Designing a minibinder against 4-oxalocrotonate tautomerase

A surface that mixes greasy and charged groups poses a chemical problem: a binder has to cover the nonpolar parts without leaving polar groups cut off from water and unpaired. This site on bacterial 4-oxalocrotonate tautomerase is such a surface, with methionine, leucine and proline lying among acidic residues, arginines and exposed loop backbone.

The target sequence was: MPLVTVTLTKGKPQQYIEQVSGSINNALLESYMLPPNDLFQRFLQLEPGAFIYDRHYRGGPRSDDFILVEVKSNARRTEEKDAAFKSIVEHLSKSPGVRPEDVMIIFDSHSTAEDYSFGSGISANKN

The starting binder, 76 residues long, was: GLRDVPPENKPAARAELRFDIRAHKDDIPYFKRSISKYQAMPDANSPRTQRLISKAKQFLAEAKQDLKDSIADLAQ

The predicted pose of the binder on its target:
Amino acid sequence: MPLVTVTLTKGKPQQYIEQVSGSINNALLESYMLPPNDLFQRFLQLEPGAFIYDRHYRGGPRSDDFILVEVKSNARRTEEKDAAFKSIVEHLSKSPGVRPEDVMIIFDSHSTAEDYSFGSGISANKN
Amino acid sequence: GLRDVPPENKPAARAELRFDIRAHKDDIPYFKRSISKYQAMPDANSPRTQRLISKAKQFLAEAKQDLKDSIADLAQ
């Protein structure tokens, strides 16, 4: 189960947020073999002055539509992460139409089930 | 494997193998759950869902083999 955090500039309509959410979920379903309906996402919608990023560092040019996608998950292989990079960008480019240059992705995937509790103080290592 | 690791590096190599073993153990139920959920979808028989099931079964088999290999490596 990944936890996805999307950071973007405030001002997009709710339909845009829903399209981003669905595109990332579909991409992870295909590339990470994410089970259907195993969805944990949060959206950080920041004021323009609170979201500061380089327009050209190792890519770009980045626009005001830049989004940062962070995926916290248990350990995954490089091949799965590489597939996820491509799939997320591909899905977002079609719905809602985010340019590939505006999508930055970070995996935080150095954990196992012993690092998670999904509720009631019960370790995921015991489920 | 550990046989080829210099003595001064064996503690770190063992720690890495123990982490790998936990990661492979996590993957097995994860892919089993994915397969089960795909098979329960209304469109389970569609070509797309069948490809996802087939891929998840491949990853499950790889996780089982990787677990076996990592356990054997740690025993060296």

Every structure and every statement about binding here came from computation, and none from experiment. Each design was made from the best one so far, called the parent. Mutations always refer to the binder, which met the target mainly through two helices.

The first design carried F19R. In the parent, F19 on helix 1 rested against target A75, H110 and T112. The predicted effect was strongly negative, and the starting binder remained the parent. The complex could not be modelled with confidence, so there were no new contacts to interpret. A charged side chain was probably a poor substitute for a flat, nonpolar ring on this patch.

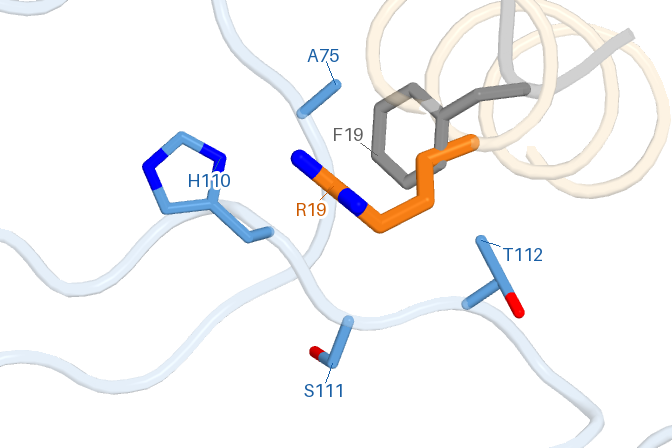
F19R is shown near target A75, H110, S111 and T112, with the old side chain gray, the new one orange and target residues blue. Dashes in these pictures mark polar contacts in a single prediction; the description keeps to bonds found in a majority of the models.

R22K changed a helix 1 arginine that lay against target T112 and E114 and formed a salt bridge with the latter. Predicted binding was about the same, and the parent was kept. The lysine reproduced those contacts, suggesting that either long, positive side chain could serve here.

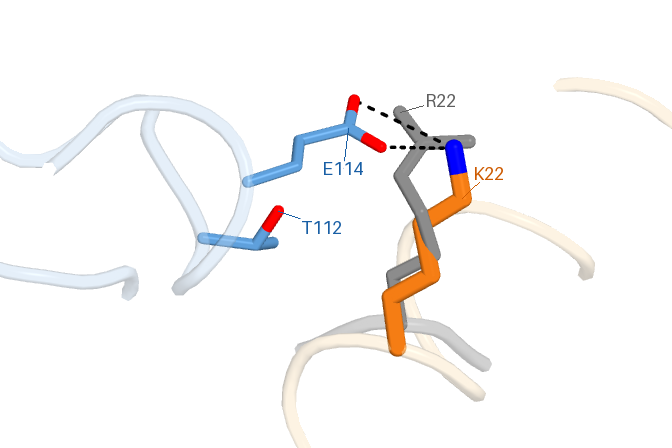
R22K is shown with target T112 and E114.

A56L and E62D were made together on helix 2, where A56 only grazed target M33 and E62 formed a salt bridge with target R77. This design was predicted to bind more weakly and was set aside. It gave no reliable binding geometry. Leucine may have crowded the methionine, or the shorter aspartate may have fallen short of the arginine, but the two effects could not be separated.

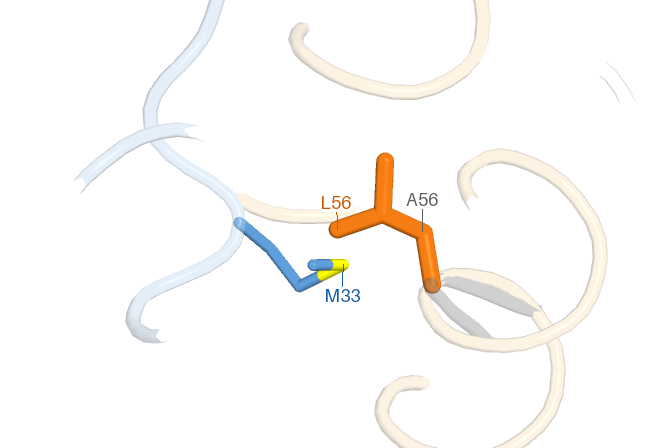
A56L is shown beside target M33, with the variant laid onto the parent's pose.

Y30W enlarged a helix 1 ring that sat against target M33 and R76. The predicted effect was neutral, so tyrosine stayed. Tryptophan kept both neighbours and also reached target M1, L34 and P35. Touching more of the target did not by itself improve the prediction.

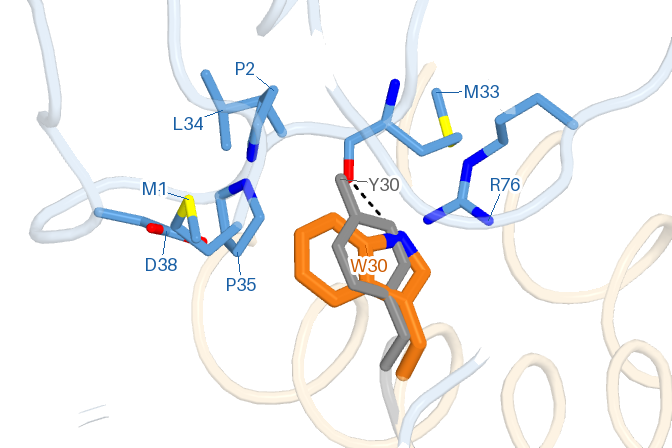
Y30W is shown among target M1, M33, L34, P35 and R76.

K37G removed a helix 1 side chain that leaned on target P35. Predicted binding was much stronger, and this design became the parent. The glycine merely brushed target P36, but binder S34 now settled against target M33, and binder Y38 gained a hydrogen bond to that residue's backbone. Glycine usually costs a helix some stability, so the likely explanation is that losing the lysine let its neighbours fit the target loop well enough to outweigh that cost.

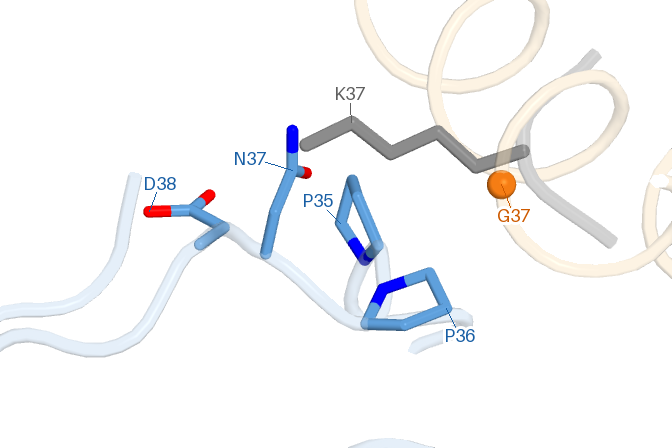
K37G is shown next to target P35, P36, N37 and D38.

S34E altered the serine about one helical turn away, which touched target M33 and hydrogen-bonded to its backbone. The design was predicted to bind far more weakly and was dropped. No trustworthy model of the complex emerged. Glutamate is larger than serine and cannot donate a hydrogen bond when charged, so it plausibly suited neither the space nor the nearby backbone.

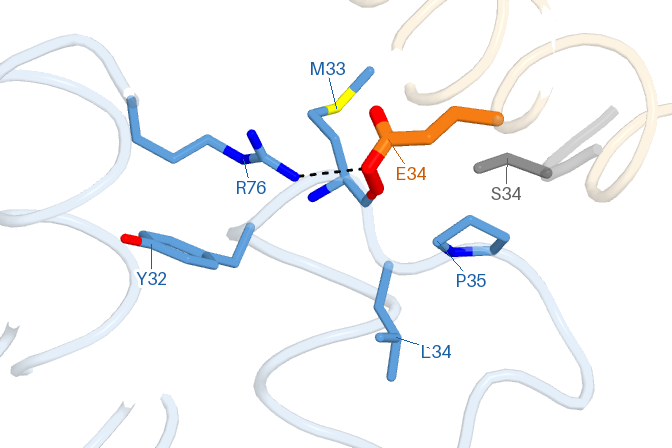
S34E is shown with target Y32, M33, L34, P35 and R76.

E62N replaced the helix 2 glutamate that paired with target R77. Predicted binding hardly moved, and the parent was retained. The asparagine had no lasting target contact, while binder Y30 and S34 shifted toward target L34, P35 and D38. Either the salt bridge was worth little, as is common for exposed ones, or those shifts made up for it.

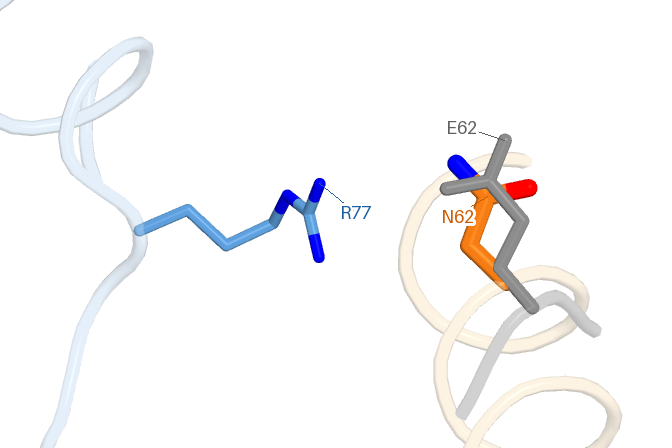
E62N is shown beside target R77.

D27N exchanged a helix 1 aspartate, salt-bridged to target R76, for its neutral amide. The predicted effect was positive, and D27N joined K37G in the parent. The asparagine hydrogen-bonded to target N74, R76 and the backbone of A75, and binder Y30 moved from target M33 to L34 and gained a hydrogen bond to D38. An amide can both donate and accept hydrogen bonds, which probably matched this loop better than a carboxylate did.

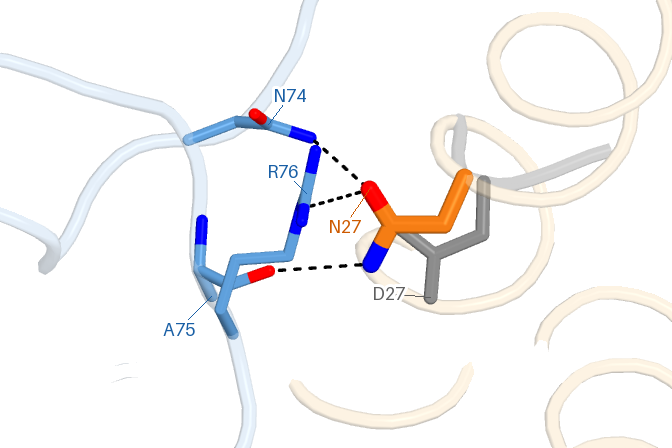
D27N is shown with target N74, A75 and R76.

The next design combined R33F on helix 1 with A56M on helix 2. Binder R33 had only skimmed target P35, while binder A56 now sat against target M33. Predicted binding was much weaker, and neither mutation was kept. The new side chains lay against those same partners, but binder F19 lost target S111, and hydrogen bonds disappeared between binder N27 and target R76 and between binder Y38 and the backbone of target L29. Added bulk may have disturbed the overall fit, though neither mutation could be blamed alone.

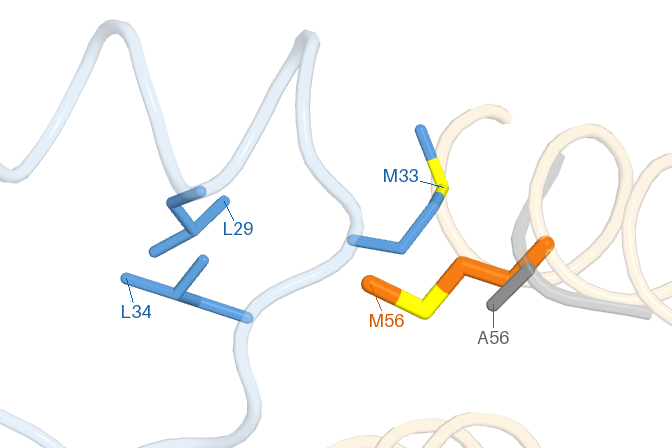
A56M is shown near target L29, M33 and L34.

F19R was then made in the current parent, where the ring covered target A75, H110, S111 and T112. The predicted effect was negative, and phenylalanine stayed. The arginine found no stable partner, and binder N27 lost its hydrogen bond to target R76. Together with the earlier F19R design, this suggested that the patch favored nonpolar cover over a flexible, charged chain.

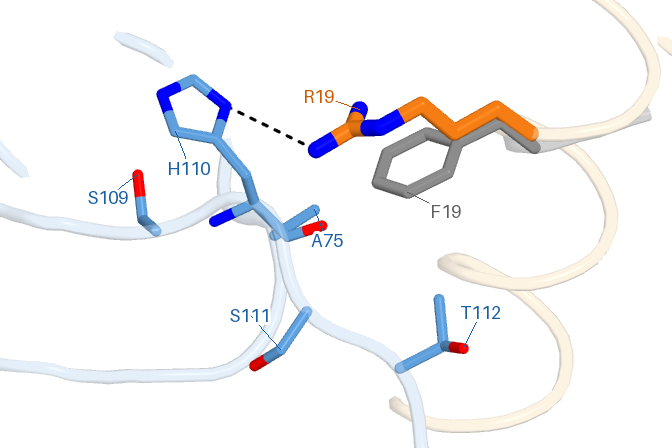
F19R is shown with target A75, S109, H110, S111 and T112.

R48Y and E62N were paired on helix 2. Binder R48 formed a salt bridge with target E30, whereas E62 had no persistent contact in this parent. The design was predicted to bind more tightly, and both mutations were carried forward. The tyrosine lay against target E30 and hydrogen-bonded to it, the asparagine touched target R77, and binder F59 reached target Y32, although binder N27 lost its bond to target R76. Tyrosine may have helped by offering a broad surface along with a polar tip. The earlier neutral result for E62N points that way, but it came from a different parent, so the credit belongs to the pair.

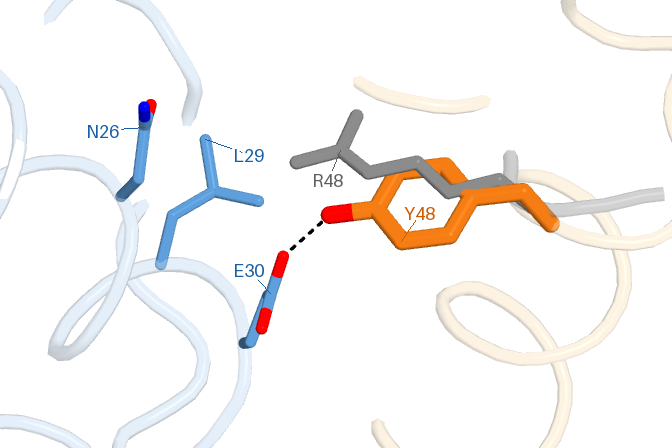
R48Y is shown near target N26, L29 and E30.

Y38F and L52A trimmed one side chain on each helix. Binder Y38 had touched target L29, L34 and P36 and hydrogen-bonded to the backbone of both leucines, while binder L52 had rested on target L29 and E30. Predicted binding was weaker, leaving the parent unchanged. Phenylalanine still met target L29 and P36 but lacked the hydroxyl for those bonds, and alanine made only glancing contact with target M33. Either loss, or both, could have been responsible.

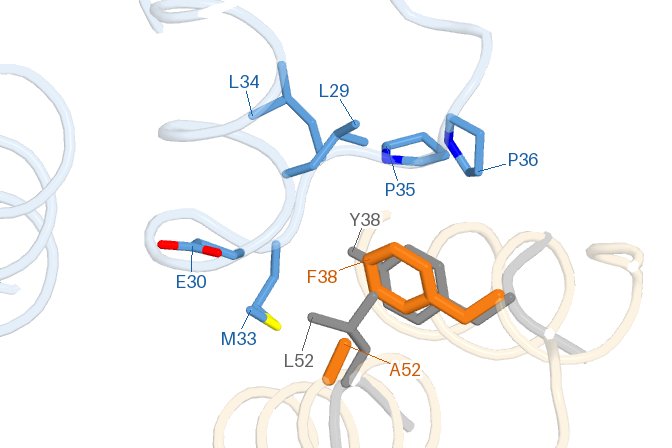
Y38F and L52A are shown with target L29, E30, M33, L34, P35 and P36.

Y30I replaced a tyrosine that by now lay along target L34, P35 and D38 and hydrogen-bonded to D38. The predicted effect was negative, and the mutation was discarded. Isoleucine reached only target P35, while binder Y38 no longer nestled against target L34 and binder M41 left target P36. The short, branched side chain apparently could not span the loop as a ring did.

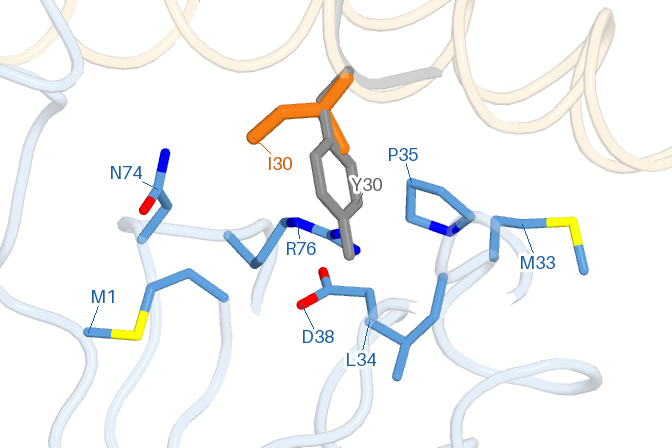
Y30I is shown among target M33, L34, P35, D38 and R76.

Q65K changed a helix 2 glutamine that had no regular contact with the target. Predicted binding was essentially unchanged, and the parent stood. The lysine found no partner either, presumably because this position lay too far from the target surface.

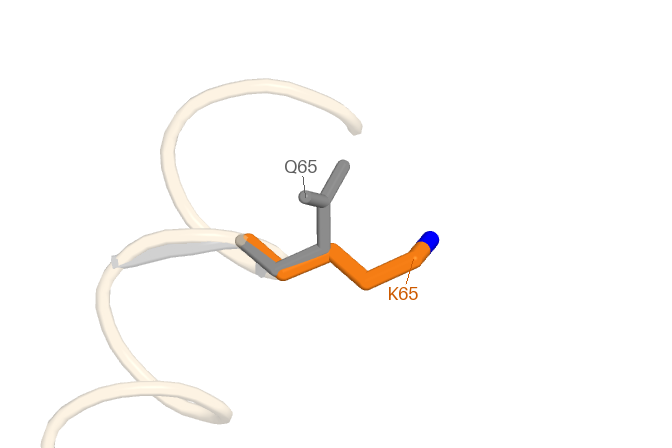
Q65K is shown with no target residue close enough to be drawn.

Y30M put a flexible, nonpolar chain in place of the tyrosine lying along target L34, P35 and D38. This design was predicted to bind more weakly and was not kept. Like isoleucine, methionine touched only target P35, and binder Y38 and M41 suffered the same losses. Since tryptophan had been tolerated in an earlier parent, a large aromatic ring, perhaps with a hydrogen-bond donor, seemed to matter more than greasiness alone.

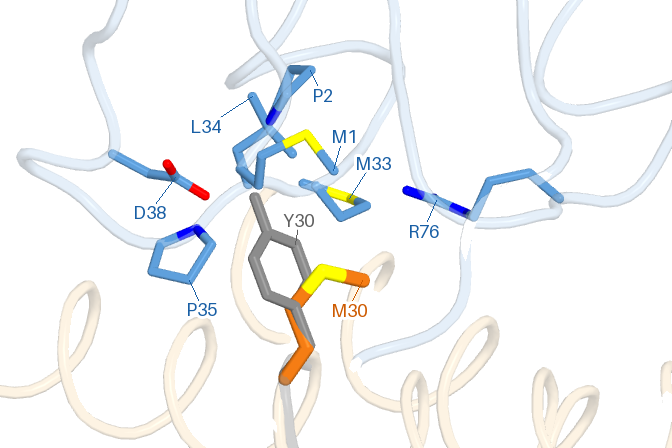
Y30M is shown among target M1, M33, L34, P35 and D38.

S34M lengthened the serine that hydrogen-bonded to the backbone of target M33 and, in this parent, touched target P35. Weaker binding was predicted, so serine stayed. Methionine spread over target M33, L34 and P35, but the backbone bond was gone, and binder Y30 lost its hold on target L34 and D38. The larger side chain probably took up room that the tyrosine needed.

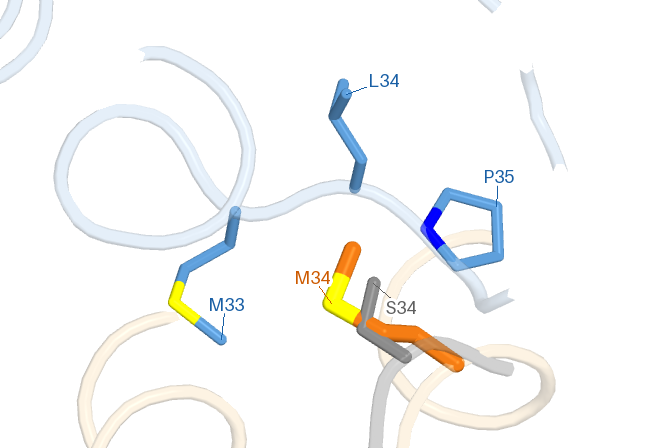
S34M is shown with target M33, L34 and P35.

F59Y added a hydroxyl to the helix 2 ring that sat against target Y32, M33 and E80. The predicted effect was neutral, and phenylalanine was retained. Tyrosine preserved those contacts, touched target S31 and hydrogen-bonded to its backbone. The new bond may only have repaid the cost of taking the hydroxyl out of water.

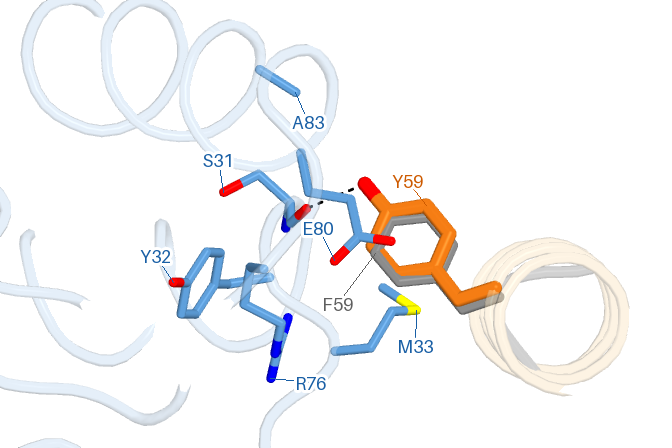
F59Y is shown near target S31, Y32, M33 and E80.

S34L placed a branched, nonpolar side chain where serine met target P35 and the backbone of M33. Predicted binding was weaker, and the parent was kept. Leucine contacted target M33, L34 and P35 without the serine's hydrogen bond, and binder Y30 gave up target L34 and D38 for a bond to the M33 backbone. Glutamate, methionine and leucine thus all pointed to a need for something small that could donate a hydrogen bond.

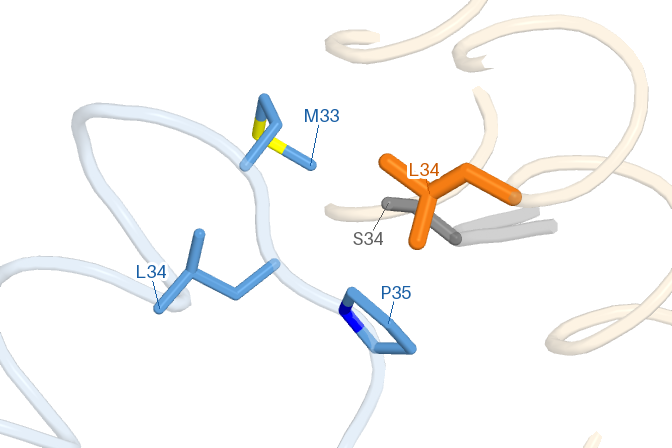
S34L is shown beside target M33, L34 and P35.

The best design overall carried D27N, K37G, R48Y and E62N. Its interface was modelled with confidence, and it was predicted to bind much more tightly than the starting binder.

Its sequence was: GLRDVPPENKPAARAELRFDIRAHKDNIPYFKRSISGYQAMPDANSPYTQRLISKAKQFLANAKQDLKDSIADLAQ

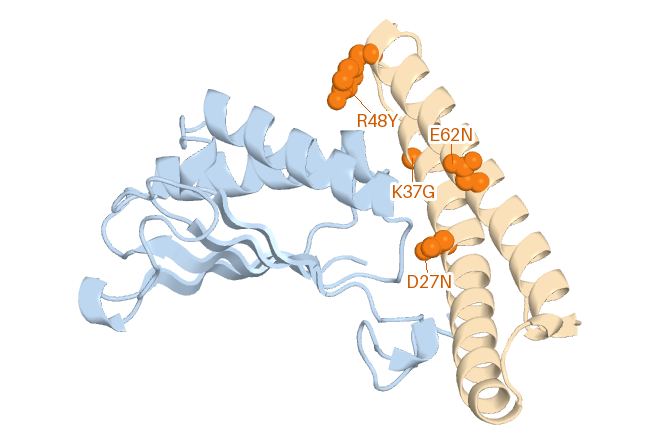
The whole final complex is shown with the target pale blue, the binder pale orange and the side chains that differ from the start as orange spheres.

Taken together, the predictions favored a binder whose first helix fitted closely against the target loop from M33 to D38. That meant glycine at binder position 37, a small hydrogen-bonding serine at 34 and a large aromatic residue at 30. Further along that helix, they favored a neutral amide at 27 facing the backbone of target A75, and phenylalanine at 19 over target A75, H110 and T112. Arginine or lysine served at binder position 22, opposite target E114. Binder D26 also bonded to the backbone of target A113, but was never varied.

Around target L29 and E30, the predictions favored keeping binder Y38 and L52, and tyrosine at 48 along with asparagine at 62 near target R77, although each pair was judged together. Either phenylalanine or tyrosine at binder position 59 covered target M33. The changes to avoid in the binder were arginine at 19, bulk or negative charge at 34, aliphatic side chains at 30 and, less certainly, larger residues at 56, which were tried only alongside other mutations. Across the series, a close fit and hydrogen bonds to the target's loop backbone appeared to matter more for predicted binding than larger side chains or additional salt bridges.